The target is an RNA-binding protein from Eubacteriales.

Target sequence (residues unprefixed): MVIYEQGGLVKSLSGHDKNEIFVILREEGEYLYLADGKTRTSDKPKRKNKKHVQIIHVKKEELNQKLVQGLPVTDVEIKTFIRHFKREN

Starting antibody Fv (heavy H: and light L: chains, each numbered sequentially): VH: QVQLVESGGGLVQPGGSLRLSCAASGFTEPPKMMSWVRQAPGKGLEWVSAITGSGSTTYYADSVKGRFTISRDNSKNTLYLQMNSLRAEDTAVYYCARIIIYGLSDDDDMVWGQGTLVTVSS VL: QSALTQPASVSGSPGQSITISCTGTSSDIGSNNDVSWYQQHPGKAPKLMIYGVNNRASGVSNRFSGSKSGNTASLTISGLQAGDEADYYCSSPTSTPGQLVFGTGTKVEIK

Co-folded model of the target and the binder:
């Protein structure tokens, strides 16, 4: 069973955003609410079915803690995490 | 062209230590995740360890955890594997490699070094 | 952690097609689309052939193709040639961050 944690990453498998990396803001049934801090901001996330993403088993602990506690995350934090992840890997 | 060259292998007794180096050249991109992979004589490939581009995060196979330490010095474009408490089963050719993970598929050349032999024997 | 399972050997005649299987679990092959395949000739370092399940590495012949279904990935070599005699390894990330696992290896023989 794949676990989709808040503050974790996914890669899109389909659509115009195929291969794009997103942060998981929350999970709702078969859907995820996703942000990249650019075109899909934290306040206007993309809703995407889990079958159209691949989990990346990496999580930003600071974002996870904020999201679990209902604290706001910024688009800069999201962009920075994704950028750092791509640069490191 | 990107090249990886391992060094530091040799003969060592059980319980001994060795430090492997991997010199990288020809990279035009920022440092990325690197791995050590080993192959015992006549056997298959076994992933050993990985380190993120900045060196901030390290990962280890259970078989080497607590005994091996991966590190890097990006000012020298060099990757290291410190191997302590060596055992006979650690005998292998050790490769450093840039391994593609997560489908971050800018045409990154996958690169393996030539390998360096570590023999752990009395 | 267990290696991915591959057949010990696969043989074929020149010009034929062969398929090498790589079977794992829902925690590795089944959890991602980052399966790679490597070719290794004797005494040489491995060479990347396929990444991301089905993408050919630069300079790799279109005779090599990859696929995946469930927990099994496959490498197909068509138009088998003498230069294809080598050991072949699959690899996959696992659900454990940073962890990678290789297959047991398959020797391809031309008869």
């Amino acid at each position: 069973m794949v676990i989709y944690e808040q503050g974790g990453l996914v890669k899109s498998l389909s659509g115009h955003d195929k291969n794009e990396i997103f942060v998981i803001l929350r999970e709702e049934g078969e859907y995820l609410y996703l942000a990249d801090g650019k075109t899909r901001t934290s306040d206007k996330p993309k809703r995407k079915n889990k079958k159209h993403v691949q989990i990346i088993h990496v999580k930003k602990e600071e974002l996870n803690q904020k999201l679990v506690q209902g604290l706001p995350v910024t688009d800069v934090e999201i962009k920075t995490f994704i950028r750092h992840f791509k640069r490191e890997n | 062209q990107v090249q990886l060259v391992e060094s530091g292998g040799g003969l060592v007794q059980p319980g001994g230590s060795l430090r492997l180096s991997c010199a990288a050249s020809g990279f035009t991109e920022p440092p990325k995740m690197m791995s050590w992979v080993r192959q015992a004589p006549g056997k298959g490939l076994e992933w050993v360890s990985a380190i993120t581009g900045s060196g901030s995060t390290t990962y280890y196979a259970d078989s080497v955890k607590g005994r091996f330490t991966i590190s890097r010095d990006n000012s020298k474009n060099t990757l290291y594997l410190q191997m302590n408490s060596l055992r006979a089963e650690d005998t292998a050719v050790y490769y450093c490699a840039r391994i593609i993970i997560y489908g971050l598929s800018d045409d990154d050349d996958m690169v393996w070094g030539q390998g360096t032999l570590v023999t752990v024997s009395s | 952690q267990s290696a991915l399972t591959q057949p010990a050997s696969v043989s074929g005649s020149p010009g034929q097609s062969i398929t090498i299987s790589c079977t794992g679990t829902s925690s590795d092959i089944g959890s991602n689309n980052d399966v790679s395949w490597y070719q290794q000739h004797p005494g040489k370092a491995p060479k990347l052939m396929i990444y991301g399940v089905n993408n050919r590495a630069s300079g790799v012949s279109n005779r090599f193709s990859g696929s995946k279904s469930g927990n099994t990935a496959s490498l197909t070599i068509s138009g088998l040639q003498a230069g294809d005699e080598a050991d072949y390894y699959c690899s996959s990330p696992t659900s454990t961050p940073g962890q990678l696992v290789f297959g047991t290896g398959t020797k391809v023989e031309i008869k």

All structures and binding effects described here come from computational prediction, not laboratory measurement.

## Design 1

What follows from H:Pro30→Ile + H:Tyr102→Val + L:Asp34→Asn?

Prediction: The design is expected to be a much weaker binder, with no reliable pose. Valine shortens the reach of H:Tyr102 (CDR-H3), which packs against Ile56, Phe85 and Asn89. Asparagine removes the charge that pairs L:Asp34 (CDR-L1) with Lys11. Either loss could matter.

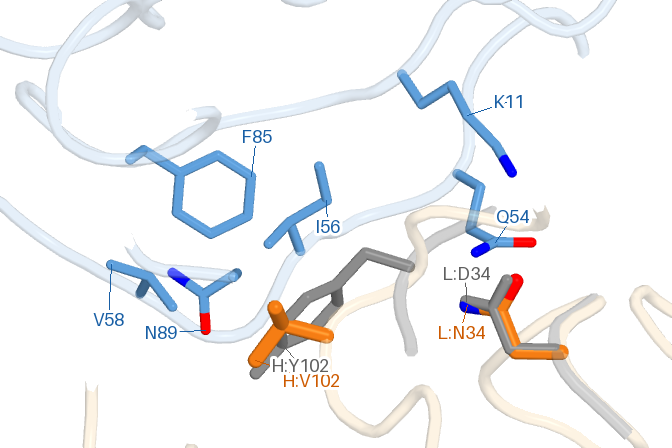
H:Tyr102→Val + L:Asp34→Asn on the parent pose near Lys11 and Phe85, with old side chains gray, new ones orange and target residues blue. The close-ups each come from a single predicted structure, whose polar contacts are dashed; the text goes by what most predictions agree on, which may be fewer bonds.

## Design 2

How does H:Lys32→Glu + L:Ser31→Phe + L:Asn33→His fare?

Prediction: Predicted affinity is far lower, and the binder's placement becomes uncertain. Originally, H:Lys32 (CDR-H1) hydrogen-bonds to the Lys86 backbone, while the L:Asn33 backbone bonds to Gln54. Glutamate cannot donate lysine's bond, though the CDR-L1 replacements may also contribute.

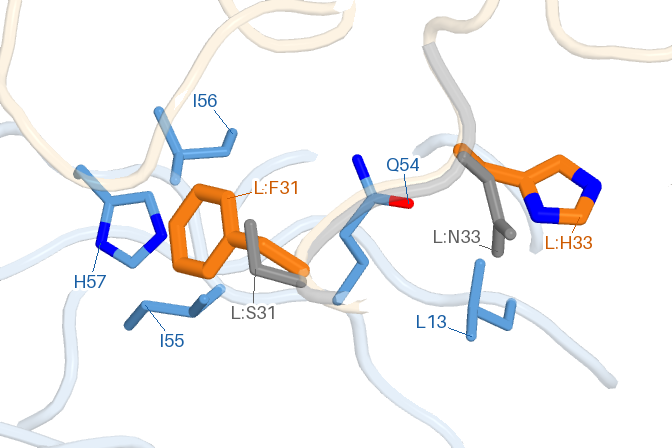
L:Ser31→Phe + L:Asn33→His on the parent pose near Gln54 and Ile55.

## Design 3

What about H:Lys32→Arg + H:Gly55→Asp + H:Tyr102→Glu?

Prediction: The combination is predicted to be very harmful, leaving no dependable pose. Glutamate puts charge where tyrosine meets hydrophobic residues, and aspartate in CDR-H2 might repel nearby Glu88.

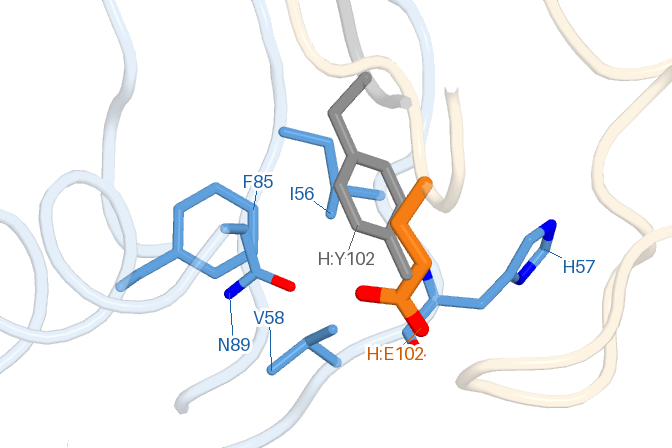
H:Tyr102→Glu on the parent pose near Ile56 and Phe85.

## Design 4

What does H:Arg98→Leu do in CDR-H3?

Prediction: This design is predicted to bind more weakly. Arginine hydrogen-bonds to the backbone of Asn89, the target's last residue, whereas leucine makes no lasting contact. The H:Lys32 bond to Lys86 also disappears. A long, polar donor seems to suit this chain end.

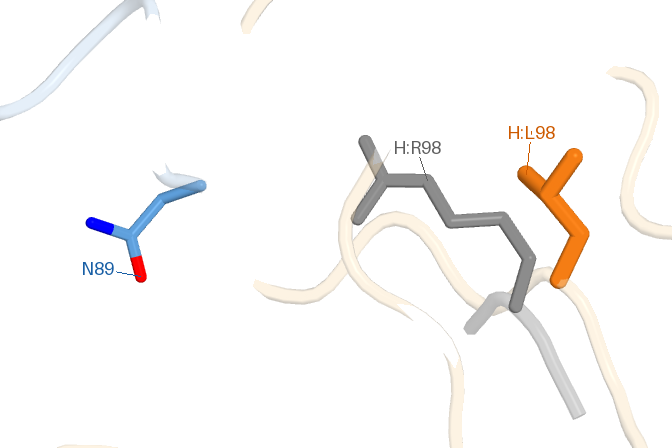
H:Arg98→Leu beside Asn89.

## Design 5

Does H:Met33→His + L:Asn33→Thr change anything?

Prediction: The pair is predicted to be harmless, without improving on the parent sequence. Histidine in CDR-H1 keeps the backbone bond to Glu88 but gives up methionine's packing against Asn89. Threonine loses the backbone bond to Gln54. These losses are apparently tolerable.

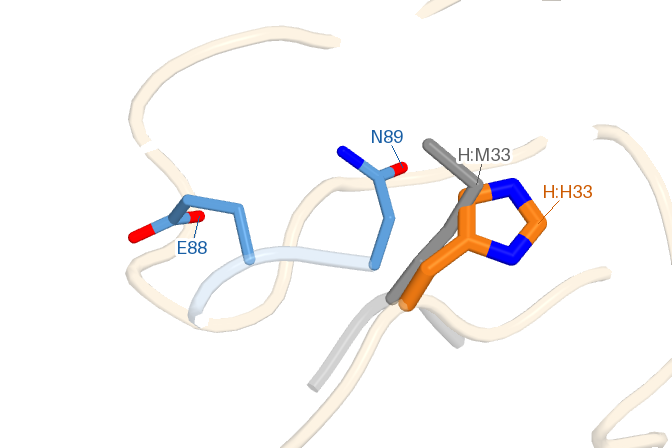
H:Met33→His beside Glu88 and Asn89.

## Design 6

Where does H:Lys32→Gln + H:Tyr102→His + L:Ser31→Gln lead?

Prediction: Much weaker binding is predicted, with no trustworthy pose. Histidine is aromatic but smaller and more polar than tyrosine, so it may cover Ile56 and Phe85 poorly. H:Lys32 also loses its charge, which blurs the cause.

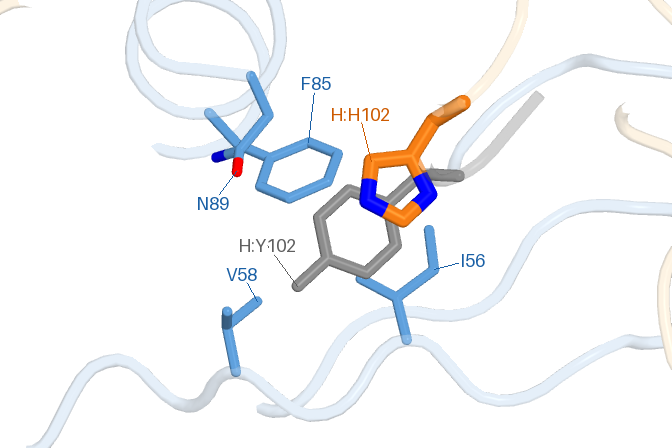
H:Tyr102→His near Ile56 and Phe85.

## Design 7

What happens with H:Tyr102→Arg alone?

Prediction: Predicted affinity falls sharply, and no convincing pose remains. This single replacement isolates the position. Together with the valine, glutamate and histidine designs, it suggests that the Ile56 and Phe85 surface favors a large, neutral ring.

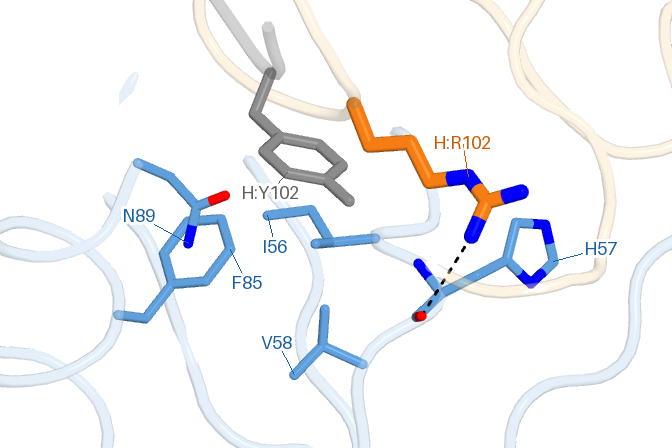
H:Tyr102→Arg near Ile56 and Phe85.

## Design 8

How does the target receive H:Thr52→Leu + H:Ser54→Lys + L:Pro97→Ser?

Prediction: A weaker binder is expected, and its pose is uncertain. The CDR-H2 hydroxyls that bond to Glu88 are gone, as is the CDR-L3 proline ring against His57. Lysine's complementary charge does not rescue the combination.

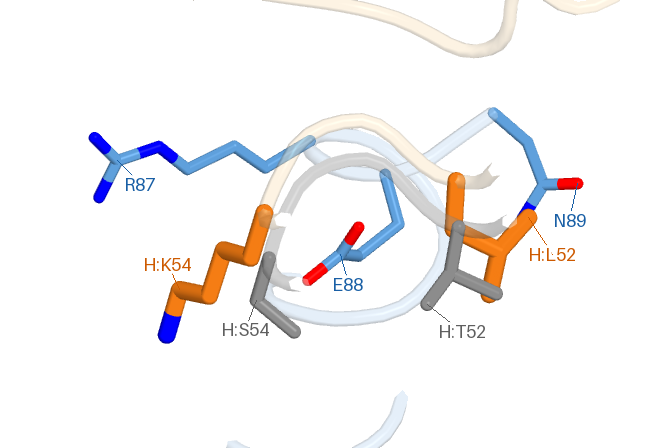
H:Thr52→Leu + H:Ser54→Lys near Glu88.

## Design 9

What comes of H:Met33→Arg + L:Gln99→Arg?

Prediction: The design is predicted to bind more tightly and becomes the parent sequence. H:Arg33 retains methionine's backbone bond to Glu88 and packing against Asn89, which H:Lys32 now also touches. L:Arg99 (CDR-L3) makes no steady contact. Positive charge may suit the target's acidic end, but neither replacement is tested alone.

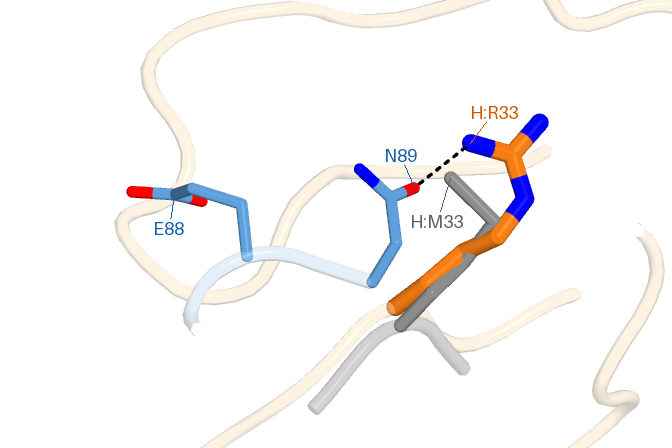
H:Met33→Arg beside Glu88 and Asn89.

## Design 10

What is the effect of L:Ser95→Asn in CDR-L3?

Prediction: The replacement is predicted to be helpful and is carried forward. Serine only rests against His57, whereas the longer amide also hydrogen-bonds to it. L:Asn32 gains bonds to Gln54 and His57. These gains seem to outweigh losing the Lys11 salt bridge and some CDR-H3 packing.

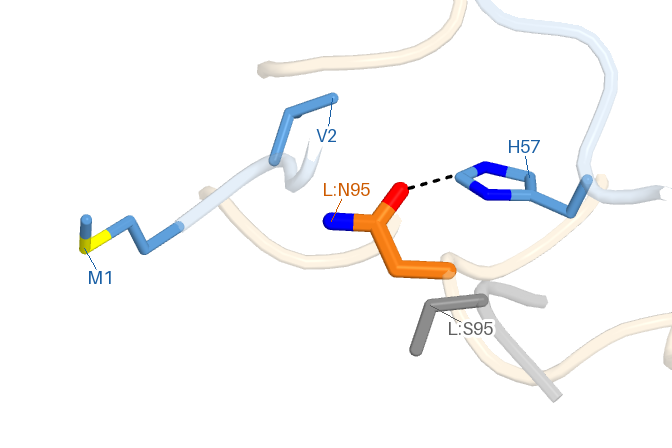
L:Ser95→Asn near Val2 and His57.

## Design 11

What does H:Pro31→Gln + H:Ser54→Asn + L:Asn95→Trp bring?

Prediction: Predicted affinity is lower than for the parent sequence. Tryptophan packs against Val2 but bonds to His57 only through its backbone. Glu88 loses its side-chain bonds from H:Ser54 and H:Thr52. The new packing apparently cannot repay the polar losses.

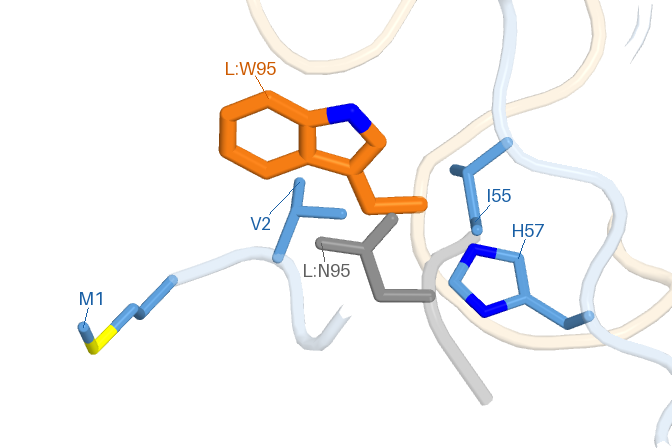
L:Asn95→Trp near Val2 and His57.

## Design 12

Does the single methyl group removed by L:Thr94→Ser matter?

Prediction: Its removal is predicted to be harmful. Both residues only graze His57, yet L:Asn32 loses its bond there while CDR-H3 gains packing. The effect may be indirect, through the shape of CDR-L3.

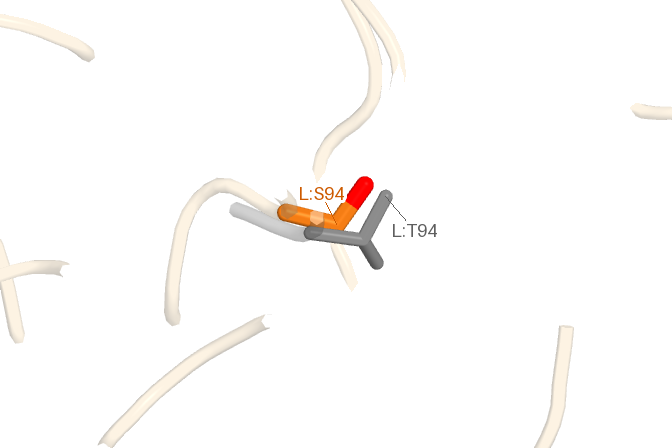
L:Thr94→Ser, with no target residue close enough to draw.

## Design 13

How does H:Arg98→Glu + H:Leu104→Met + L:Pro97→Ile turn out?

Prediction: The design is expected to be a far weaker binder, without a credible pose. Glutamate cannot donate arginine's bond to Asn89 and may repel the terminal carboxylate. The residues packing against Phe85 (H:Leu104) and His57 (L:Pro97) change too, so the blame may be shared.

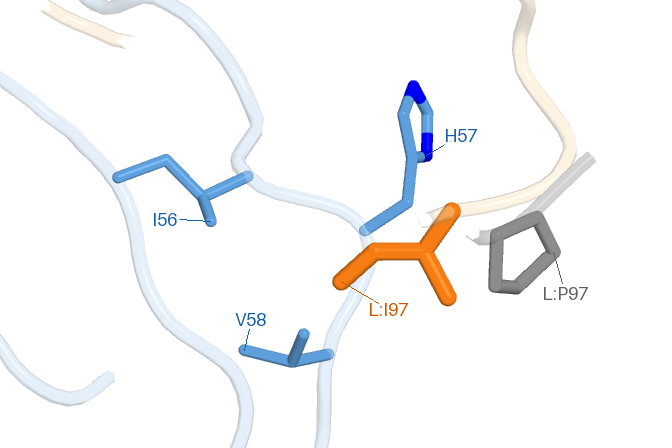
L:Pro97→Ile on the parent pose near His57.

## Design 14

What results from H:Ile100→Pro + L:Ser31→Tyr + L:Thr94→Ile?

Prediction: A stronger binder is expected, and all three replacements join the parent sequence. Tyrosine lies against Gln54 and Ile55, a strand that serine only brushes. CDR-H3 gains packing on Lys86 and Asn89, although L:Asn32 loses its hydrogen bonds. H:Pro100 and L:Ile94 make no steady contact but may shape their loops, so tyrosine cannot take sole credit.

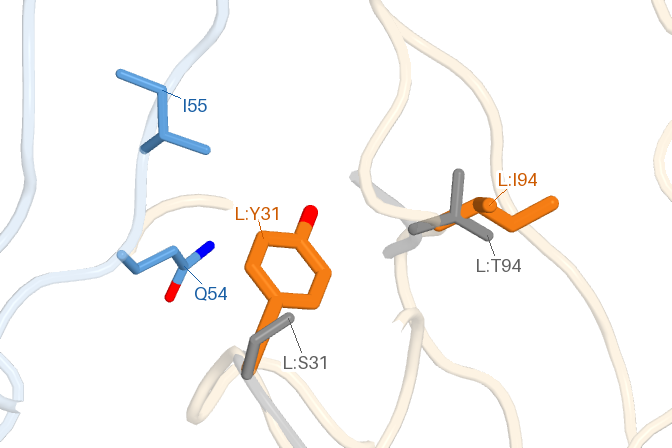
L:Ser31→Tyr + L:Thr94→Ile near Gln54 and Ile55, with the old binder laid onto the new pose.

## Design 15

What would H:Lys32→Arg + L:Asn33→Leu do?

Prediction: The pair is predicted to bind more weakly. Arginine preserves lysine's packing against Asn89. L:Asn33, however, now bonds to Lys11, Asn19 and Gln54, whereas leucine merely packs against Ile55, and the pose shifts. Losing that polar network is the likelier cause.

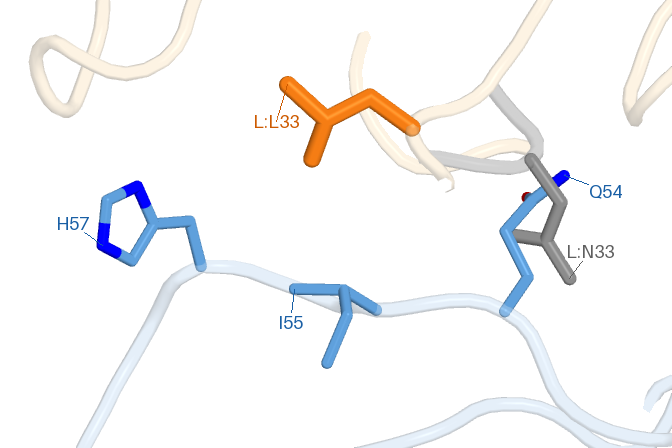
L:Asn33→Leu near Gln54 and Ile55, with the old binder laid onto the new pose.

## Design 16

And H:Pro31→Leu + H:Ser56→Leu + L:Asn95→Asp?

Prediction: Predicted affinity is much lower. Aspartate loses asparagine's bond to His57, and neither leucine holds the target where proline and serine skim Arg87 and Glu88. The pose moves, costing H:Gly53 a bond to Glu88 and L:Tyr31 its packing against Gln54.

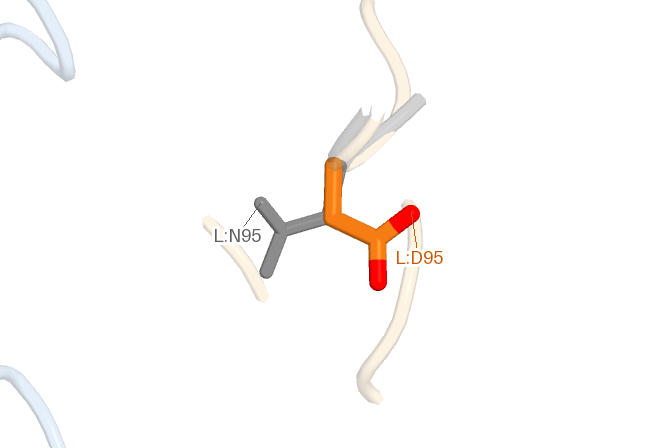
L:Asn95→Asp, with the old binder laid onto the new pose and no target residue close enough to draw.

## Design 17

What is the outcome of H:Ser105→Gly + L:Asn95→Ser + L:Thr96→Ile?

Prediction: These replacements are predicted to be very harmful. Serine bonds to His57 only through its backbone, isoleucine loses threonine's light touch there, and L:Asn33 releases Lys11 and Asn19. Glycine might also loosen CDR-H3, although H:Ser105 has no steady target contact.

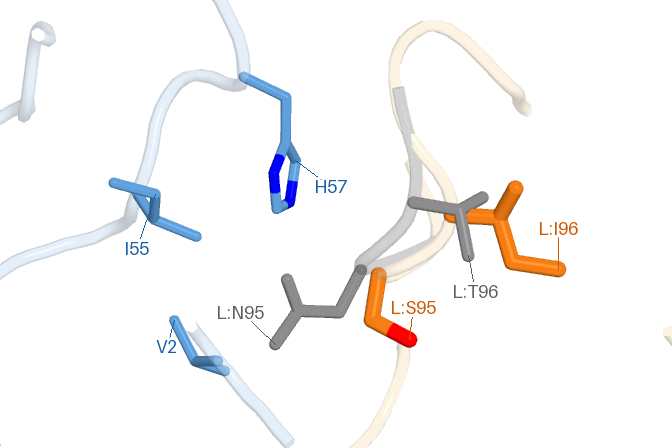
L:Asn95→Ser + L:Thr96→Ile near His57.

## What this target wants

Design 14 is the best overall and is predicted to bind far more tightly than the start. It carries H:Met33→Arg + H:Ile100→Pro + L:Ser31→Tyr + L:Thr94→Ile + L:Ser95→Asn + L:Gln99→Arg.

Final sequence: VH: QVQLVESGGGLVQPGGSLRLSCAASGFTEPPKRMSWVRQAPGKGLEWVSAITGSGSTTYYADSVKGRFTISRDNSKNTLYLQMNSLRAEDTAVYYCARIPIYGLSDDDDMVWGQGTLVTVSS VL: QSALTQPASVSGSPGQSITISCTGTSSDIGYNNDVSWYQQHPGKAPKLMIYGVNNRASGVSNRFSGSKSGNTASLTISGLQAGDEADYYCSSPINTPGRLVFGTGTKVEIK

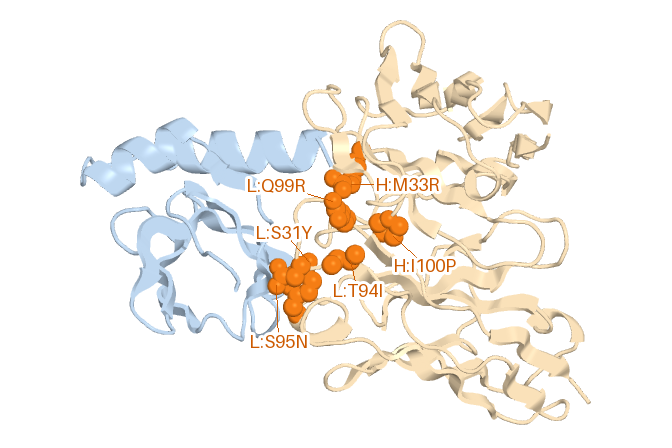
The final complex, with the target pale blue, the binder pale orange and changed side chains as orange spheres.

At the end of the target's last helix, the predictions favor small hydroxyl side chains at H:Thr52 and H:Ser54 for Glu88, with backbone bonds from H:Gly53 and H:Arg33. Long, basic donors at H:Arg33 and H:Arg98 suit Asn89. The aromatic H:Tyr102 covers Ile56 and Phe85, while H:Leu104 packs against Lys86 and Asn89.

On the light chain, they favor a ring at L:Tyr31 against Gln54 and Ile55, an amide at L:Asn33 for Lys11 and Asn19, and an acid at L:Asp34 for Lys11. His57 is best served by the L:Asn95 amide, with L:Pro97 alongside.

They argue against replacing H:Tyr102, removing the donor at H:Arg98, stripping hydroxyls from around Glu88, or exchanging L:Asn95 for a shorter, bulkier or acidic residue. The evidence is firmest at H:Arg98, H:Tyr102 and L:Asn95, where single replacements isolate the effect.